Student: How does a small binder hold on to a site made largely of loops, where greasy side chains lie among charges and exposed backbone groups? The target is a putative bacterial 4-hydroxy-4-methyl-2-oxoglutarate aldolase, and the design is a 75-residue minibinder.

Target sequence: MLDLLPDLFDHYPSKLTLLPLAFRAFGGKRLFWGEVVTVKCFEDNSKVKEVLAQPGHGKVLIVDGGGSSRRALLGDLIAQSAMDNGWQGVIINGYVRDAARLSSFNLGVYALGAMPMKTEKLDQGQINVPIELGCVTVKPGMMVYVDENGIAISEESLNFAFLN

Starting binder: SSRKVLIVLLVLYSAANSPDGEAAAEAALRAYEEKHPGAYDKAIDAIDSINLEEYTPVEQENLRQLKAVLEKLRQ

Here is the predicted structure of the unmutated complex.
């Protein structure tokens, strides 16, 4: 019962924007936050794999996959790589596979749903570009705060001293 | 509240997923306690009072590990 977002919105109502998509939790942890890194792609997870293979301590990857349900952008091998490289989590406007394995990882994973078929890897996509999730623009270097209430972004790092 | 302090310390602790992560996590926890005396005790009390069945096995293990580290740091 770790609810962060309600307190953040009560205290910082003008500094937070809720992402307007219905994400589901797939990872082993449901509460996390970090600095935003972005990928924009369509039915090709080459750049997702590439980014998560880099050190990611304190960071969260947000993927705009266009909401496509035809192929999964993340599976157990790429999620294992993300965890091994210190990523806090991955948020996907798109679909994932290996849901049972994902739930065992010490990694946040949120996506629109599960899809067992993988993408081609044709080295398409863009890294660290502004992305659109619903009507909300998400930029690299923003902060993201995540729990079961949703996913919220801010232009700045929010301090939690008011929680004491 | 003790539960809210737990949220902060849990996130600070979990952010350190690197080979040097334990030292970095402990440094972040010490820095927070220095600014907010009593935070370790509040978080330990919160962990002792929550219903662990509401959490995933991963989250339960993270809470156990955090409590052990806080007890060590508290002396």
């Amino acid at each position: 019962m770790l609810d962060l977002l309600p307190d953040l919105f009560d205290h910082y109502p003008s500094k937070l924007t809720l992402l307007p998509l219905a994400f589901r939790a797939f990872g082993g942890k449901r509460l996390f936050w970090g600095e935003v890194v972005t990928v924009k792609c369509f039915e090709d997870n080459s750049k997702v794999k590439e980014v998560l293979a880099q050190p990611g301590h304190g960071k969260v990857l947000i993927v705009d996959g266009g909401g496509s349900s035809r192929r999964a952008l993340l599976g157990d091998l790429i999620a294992q790589s993300a965890m091994d490289n210190g990523w806090q989590g991955v948020i996907i406007n798109g679909y994932v596979r290996d849901a049972a394995r994902l739930s065992s990882f010490n990694l946040g994973v949120y996506a629109l749903g599960a899809m067992p078929m993988k993408t081609e890897k044709l080295d398409q996509g863009q890294i660290n570009v502004p992305i659109e999730l619903g009507c909300v623009t998400v930029k690299p270097g923003m902060m993201v705060y995540v729990d079961e209430n949703g996913i919220a972004i801010s232009e700045e790092s929010l301090n939690f001293a008011f929680l004491n | 509240s003790s539960r809210k302090v737990l949220i902060v310390l849990l996130v600070l602790y979990s952010a350190a997923n690197s080979p040097d992560g334990e030292a970095a996590a402990e440094a972040a926890l010490r820095a927070y306690e220095e600014k907010h005396p009593g935070a370790y005790d509040k978080a330990i009390d919160a962990i002792d009072s929550i219903n662990l069945e509401e959490y995933t096995p991963v989250e339960q293990e993270n809470l156990r590990q955090l409590k052990a580290v806080l007890e060590k740091l508290r002396q």

Tutor: It has to cover nonpolar surface while giving polar groups partners to replace the water they lose. Every structure and outcome here is a computed prediction, unconfirmed by experiment. Each variant is compared with the parent, meaning the best design so far.

Student: What happens with asparagine in place of Ser1, at the binder's N-terminus?

Tutor: It ranks about level with the parent and is not kept. Ser1 shares a backbone-to-backbone hydrogen bond with target Leu163, whereas asparagine only grazes target Leu163 and Asn164. That bond appears to count for little.

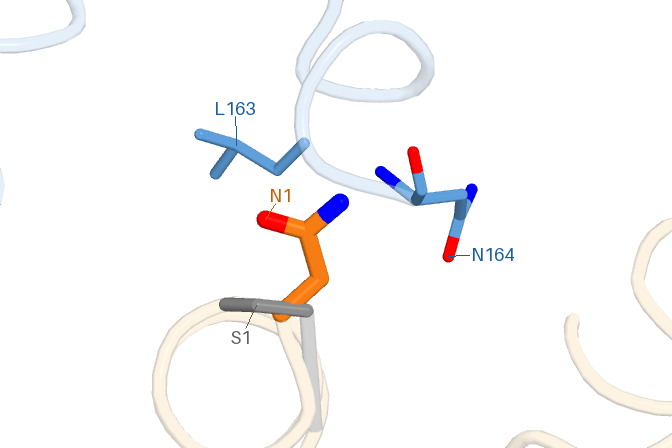
Asparagine (orange) in place of binder Ser1 (gray), with target Leu163 and Asn164 in blue. Dashes in these pictures mark polar contacts in a single prediction; a bond that most other predictions lack is treated as absent in the text.

Student: And arginine in place of Val58, in the binder's fourth helix?

Tutor: That is a large predicted loss. Valine nestles against target Gly28, Ser104, Phe105 and Asn106, but with arginine the binder cannot be placed reliably. A long, charged side chain probably does not fit there.

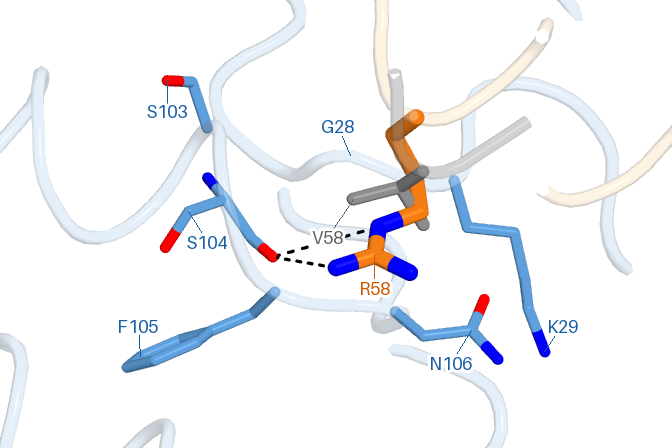
Arginine in place of binder Val58, with target Gly28, Ser104, Phe105 and Asn106.

Student: What about asparagine in place of Ser14 in the first helix, together with leucine in place of Glu54 in a loop?

Tutor: The ranking is essentially unchanged, so the parent stays. Ser14's backbone hydrogen bond to target Gln88 fades to a marginal contact, while binder Asn17 gains a bond to target His57. Leucine preserves Glu54's bond to target Arg30, which uses the binder's backbone.

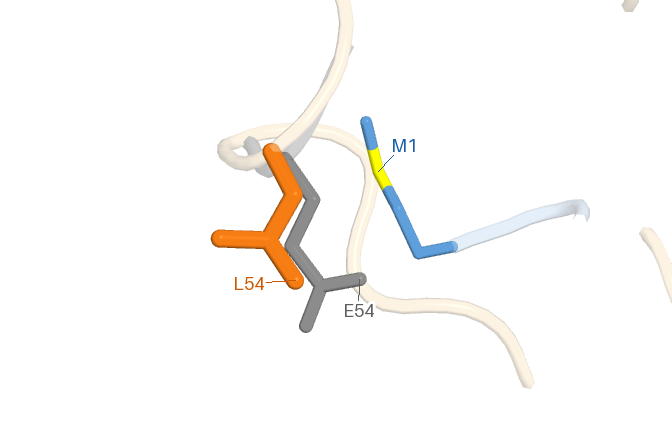
Leucine in place of binder Glu54, with target Met1.

Student: Suppose the binder has glutamate in place of Ser18, in a loop, and tyrosine in place of Val58?

Tutor: It scores far below the parent. Ser18 only skims target His57, while Val58 fills its niche, and the variant has no dependable position on the target. Tyrosine's bulk is a plausible cause, given the arginine result, but the substitutions are not separated.

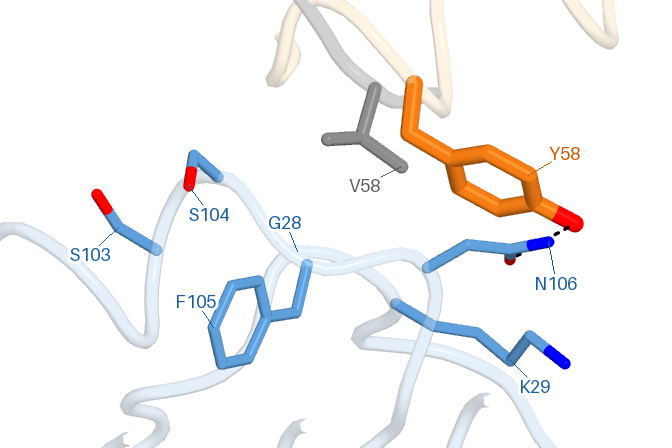
Tyrosine in place of binder Val58, with target Gly28, Ser104, Phe105 and Asn106.

Student: How does tyrosine in place of Thr56 fare, in the loop before the fourth helix?

Tutor: It ranks far lower. Threonine hydrogen-bonds to the backbone of target Gly28, whereas tyrosine merely rests against target Gly28 and Arg30. Binder Glu54 also loses its bond to that arginine. A new backbone bond from binder Ala15 to target Gln88 apparently cannot compensate.

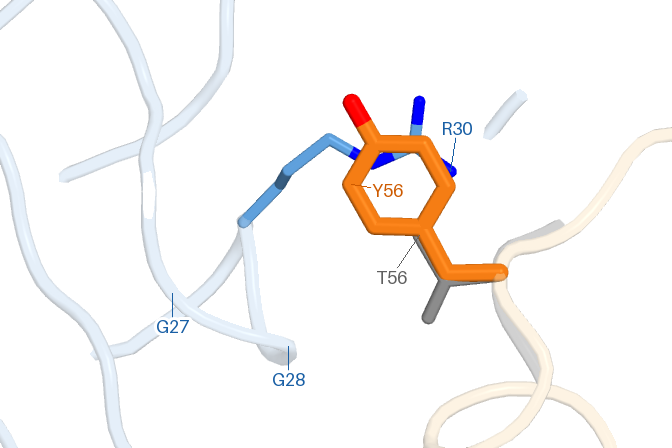
Tyrosine in place of binder Thr56, with target Gly27, Gly28 and Arg30.

Student: What does aspartate in place of Glu59 do, in the fourth helix?

Tutor: It brings a large predicted loss. Glutamate lies against target Lys29, hydrogen-bonds to the backbone of target Arg30 and forms a salt bridge with its side chain. With aspartate, the binder's placement becomes uncertain. The charge is the same but the chain is one carbon shorter, so reach seems to matter.

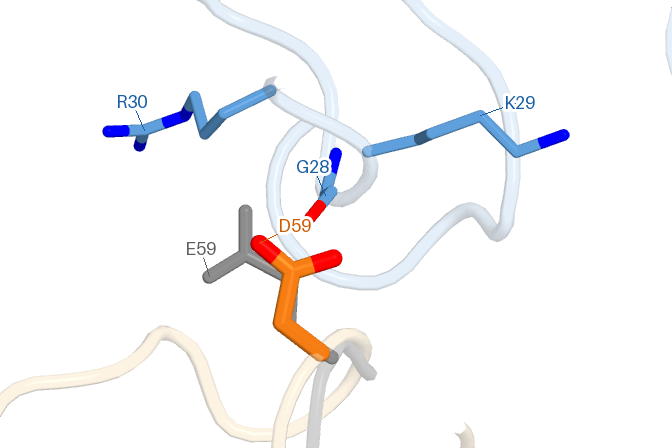
Aspartate in place of binder Glu59, with target Gly28, Lys29 and Arg30.

Student: And phenylalanine in place of Val8 in the first helix, with glutamine in place of Tyr55 in the loop?

Tutor: The pair scores below the parent. Binder position 8 meets target Phe160 either way. Tyr55 covers target Met1 and Leu2 and bonds to the Met1 backbone, while glutamine hardly reaches Met1. Binder Glu59 still touches target Arg30 but loses the salt bridge, and Glu54 loses its bond there too. Neither substitution can be blamed alone.

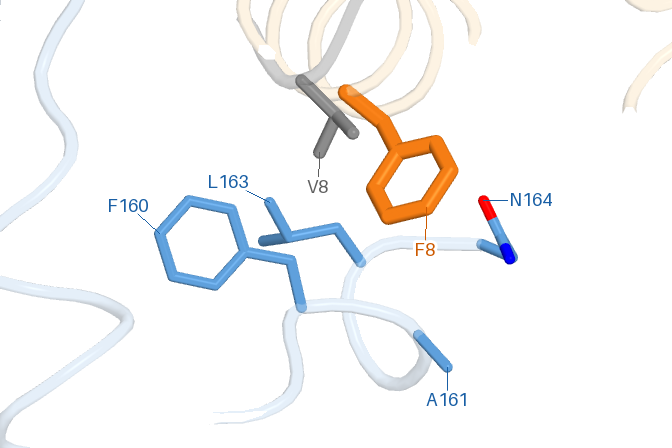
Phenylalanine in place of binder Val8, with target Phe160, Ala161, Leu163 and Asn164.

Student: What about phenylalanine in place of Glu54 plus leucine in place of Glu59?

Tutor: That variant ranks far lower, and no trustworthy arrangement of the complex emerges. Both glutamates bond to target Arg30 in the parent. Leucine cannot replace Glu59's salt bridge, which may explain the loss, although the phenylalanine could contribute.

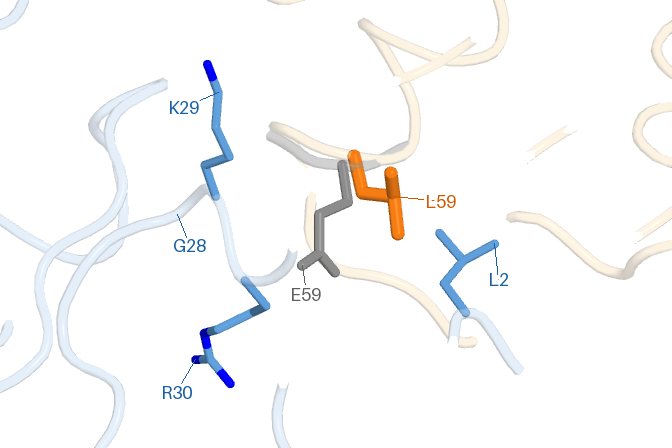
Leucine in place of binder Glu59, with target Leu2, Gly28, Lys29 and Arg30.

Student: And proline in place of Ser18 plus phenylalanine in place of Tyr55?

Tutor: This is a predicted gain, and the variant becomes the parent. Phenylalanine gives up tyrosine's hydrogen bond but still covers target Met1 and Leu2. Proline has no lasting target contact, where serine had a faint one, yet neighbouring Asn17 gains hydrogen bonds to target His57 and Gln88. Binder Tyr32 loses its bond to target Asn164. Proline may steady its loop, but the credit belongs to the pair.

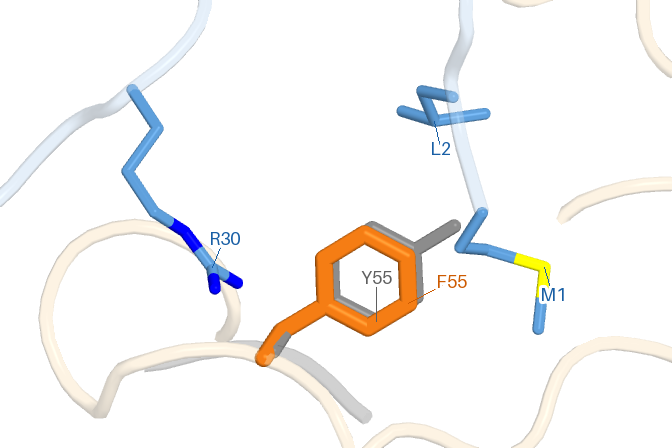
Phenylalanine in place of binder Tyr55, with target Met1, Leu2 and Arg30.

Student: On that parent, how does leucine in place of Val58 do?

Tutor: It scores far below, with no reliable placement. Leucine is nonpolar like valine, but a carbon larger and differently branched. The niche by target Gly28 and Phe105 therefore seems to select for size and shape.

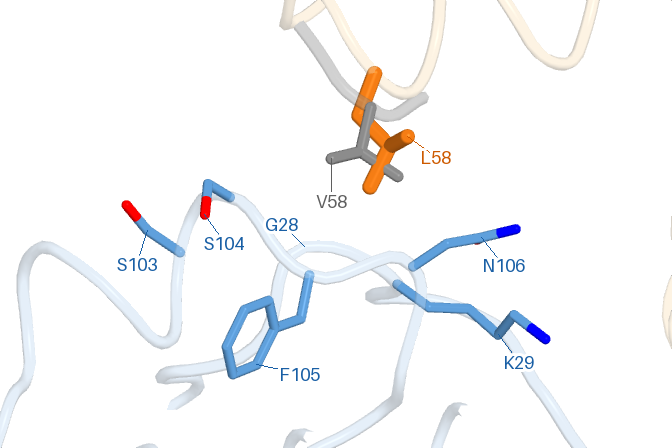
Leucine in place of binder Val58, with target Gly28, Ser104, Phe105 and Asn106.

Student: What about glutamine in place of Val11, in the first helix?

Tutor: The result is a predicted loss. Valine touches a hydrophobic patch of target Leu31, Trp33 and Phe160. Glutamine retains only Trp33, adding a hydrogen bond to its backbone, while binder Asn17 loses bonds to target Gly86 and Gln88. The new bond probably does not repay the lost nonpolar contact.

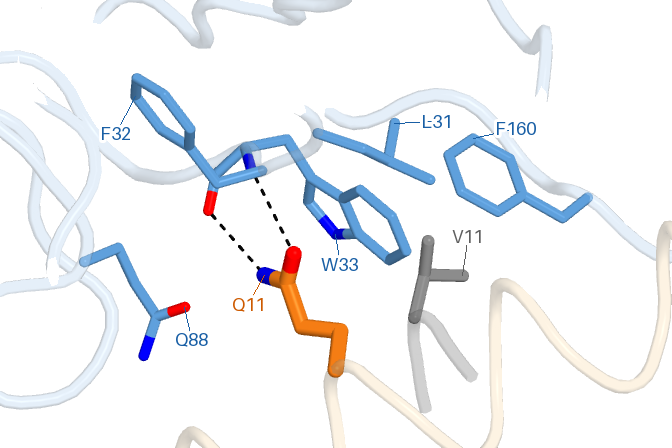
Glutamine in place of binder Val11, with target Leu31, Trp33, Gln88 and Phe160.

Student: And asparagine in place of Glu59?

Tutor: It ranks far lower, and the binder's position is left unresolved. Asparagine is shorter than glutamate and neutral, so it cannot supply the salt bridge to target Arg30, a likely reason for the drop.

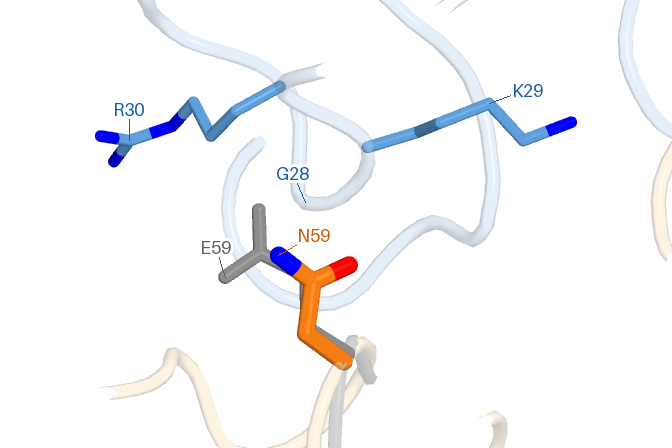
Asparagine in place of binder Glu59, with target Gly28, Lys29 and Arg30.

Student: What does leucine in place of Val11 give?

Tutor: A large predicted gain, and this variant is the new parent. Leucine keeps valine's contacts with target Leu31, Trp33 and Phe160 and extends to Leu4, while its backbone hydrogen-bonds to Trp33. The extra carbon seems to fill space that valine leaves empty, without bringing a polar group onto the patch.

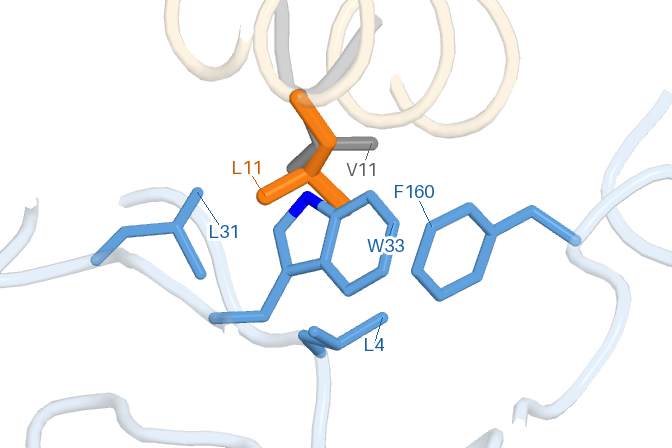
Leucine in place of binder Val11, with target Leu4, Leu31, Trp33 and Phe160.

Student: How about asparagine in place of Ser14, with glutamate in place of Asn17 in the following loop?

Tutor: Together they score below the parent. Position 14 keeps its backbone bond to target Gln88. Asn17 bonds to target His57, Gln88 and the Gly86 backbone, whereas glutamate simply leans on His57. Binder Leu11 also loses its bond to target Trp33. An amide can donate hydrogen bonds and a carboxylate cannot, which may matter, though glutamate is not tested alone.

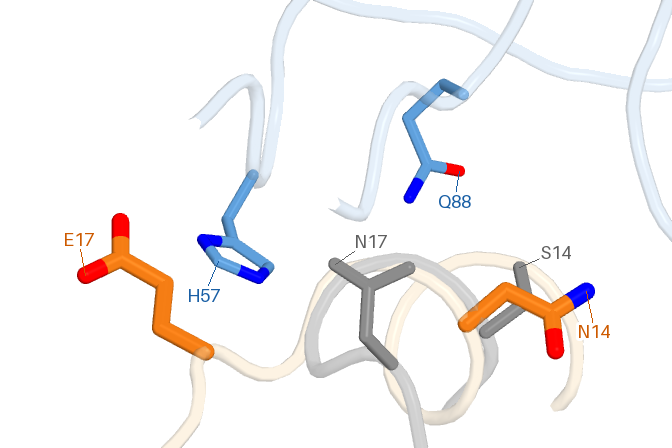
Glutamate in place of binder Asn17 and asparagine in place of Ser14, with target His57 and Gln88 and the old binder laid onto the new pose.

Student: What happens with methionine in place of Arg3, early in the first helix?

Tutor: It ranks lower. Arginine lies against target Leu2, which methionine only brushes, and binder Tyr32 loses its packing with target Asn164. Looser contact at these spots may account for the loss.

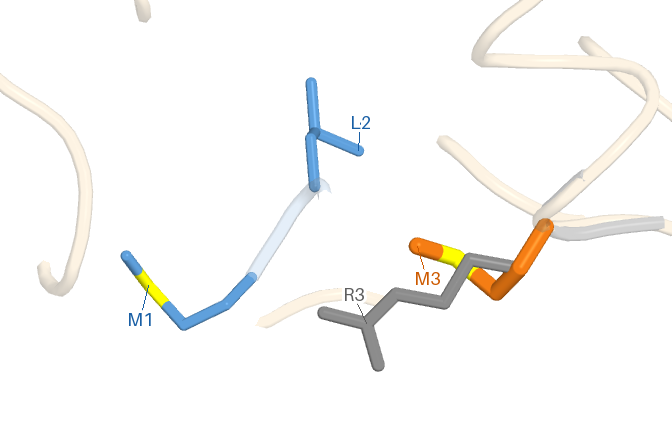
Methionine in place of binder Arg3, with target Met1 and Leu2.

Student: And leucine in place of Arg3?

Tutor: That scores about the same as the parent, which stays. Leucine maintains the contact with target Leu2, so arginine's charge seems dispensable. Target Asn164 gains a backbone bond with binder Ser1 but loses contacts with binder Tyr32 and His36.

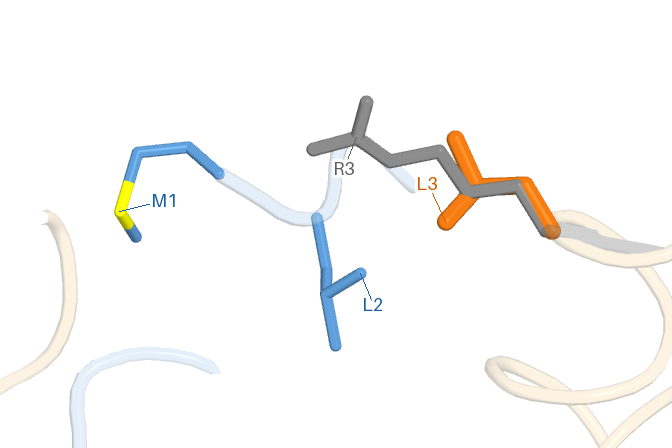
Leucine in place of binder Arg3, with target Met1 and Leu2.

Student: What about serine in place of Leu11?

Tutor: The predicted loss is large. Of the hydrophobic patch that leucine covers, serine reaches only target Trp33, and binder Ala15 loses its contact with that residue. Serine is probably too small and too polar for this surface.

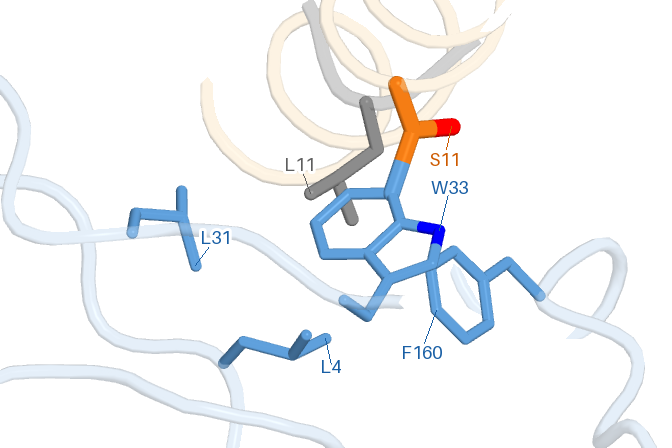
Serine in place of binder Leu11, with target Leu4, Leu31, Trp33 and Phe160.

Student: How does tryptophan in place of Arg3 fare?

Tutor: It scores below the parent. Both side chains rest against target Leu2, and the contacts do not explain the difference.

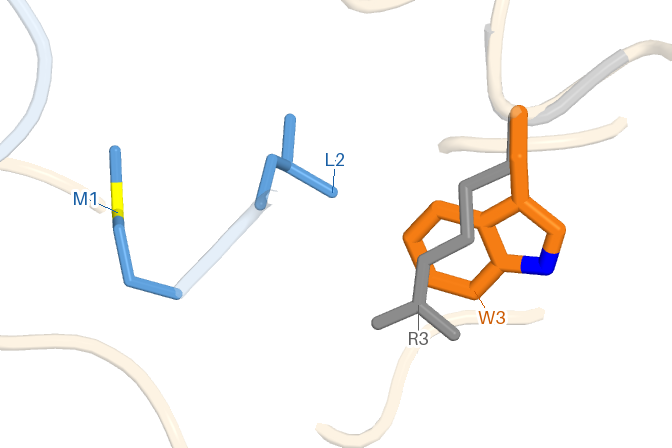
Tryptophan in place of binder Arg3, with target Met1 and Leu2.

Student: And asparagine in place of Glu59, now that the parent carries Leu11?

Tutor: Again it ranks far lower. This time the binder can be placed, but asparagine makes only glancing contact with target Gly28, Lys29 and Arg30, without glutamate's hydrogen bond or salt bridge. Binder Glu54 loses its bond to target Arg30, and Val58 its contact with target Phe105. Better packing elsewhere apparently cannot replace this polar anchor.

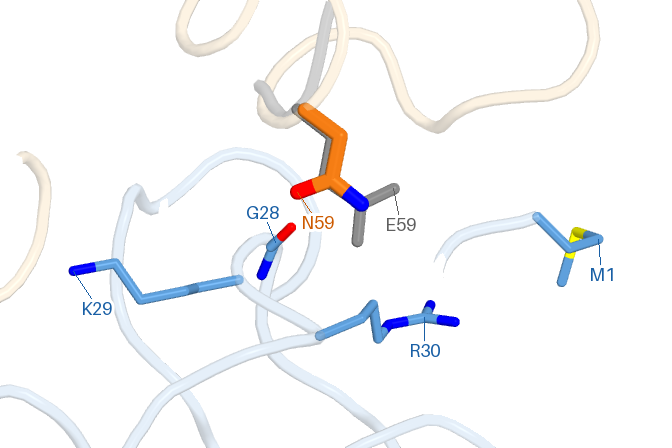
Asparagine in place of binder Glu59, with target Met1, Gly28, Lys29 and Arg30.

Student: Which design comes out best overall?

Tutor: The one with leucine in place of Val11, proline in place of Ser18 and phenylalanine in place of Tyr55. It ranks far above the starting design, and its interface is predicted with confidence.

Its sequence: SSRKVLIVLLLLYSAANPPDGEAAAEAALRAYEEKHPGAYDKAIDAIDSINLEEFTPVEQENLRQLKAVLEKLRQ

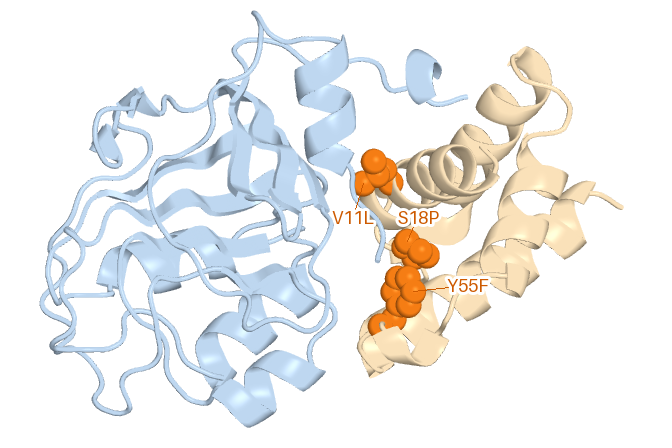
The final complex, with the target in pale blue, the binder in pale orange and the side chains that differ from the start as orange spheres.

Student: So what does this target want from a binder?

Tutor: The predictions favor leucine at binder position 11, covering target Leu4, Leu31, Trp33 and Phe160. They also favor a closely fitted grip on the target loop from Gly28 to Arg30: threonine at binder position 56 to bond with the target backbone, compact valine at 58, and glutamate at 59 for both charge and reach.

On the weaker evidence of paired substitutions, they favor asparagine at 17 for hydrogen bonding, proline beside it, and an aromatic ring at 55 over target Met1 and Leu2. Position 3 accepts arginine or leucine, but ranks lower with methionine or tryptophan. Above all, the predictions argue against polar side chains at 11, tyrosine at 56, larger side chains at 58, and shortening or neutralizing the glutamate at 59.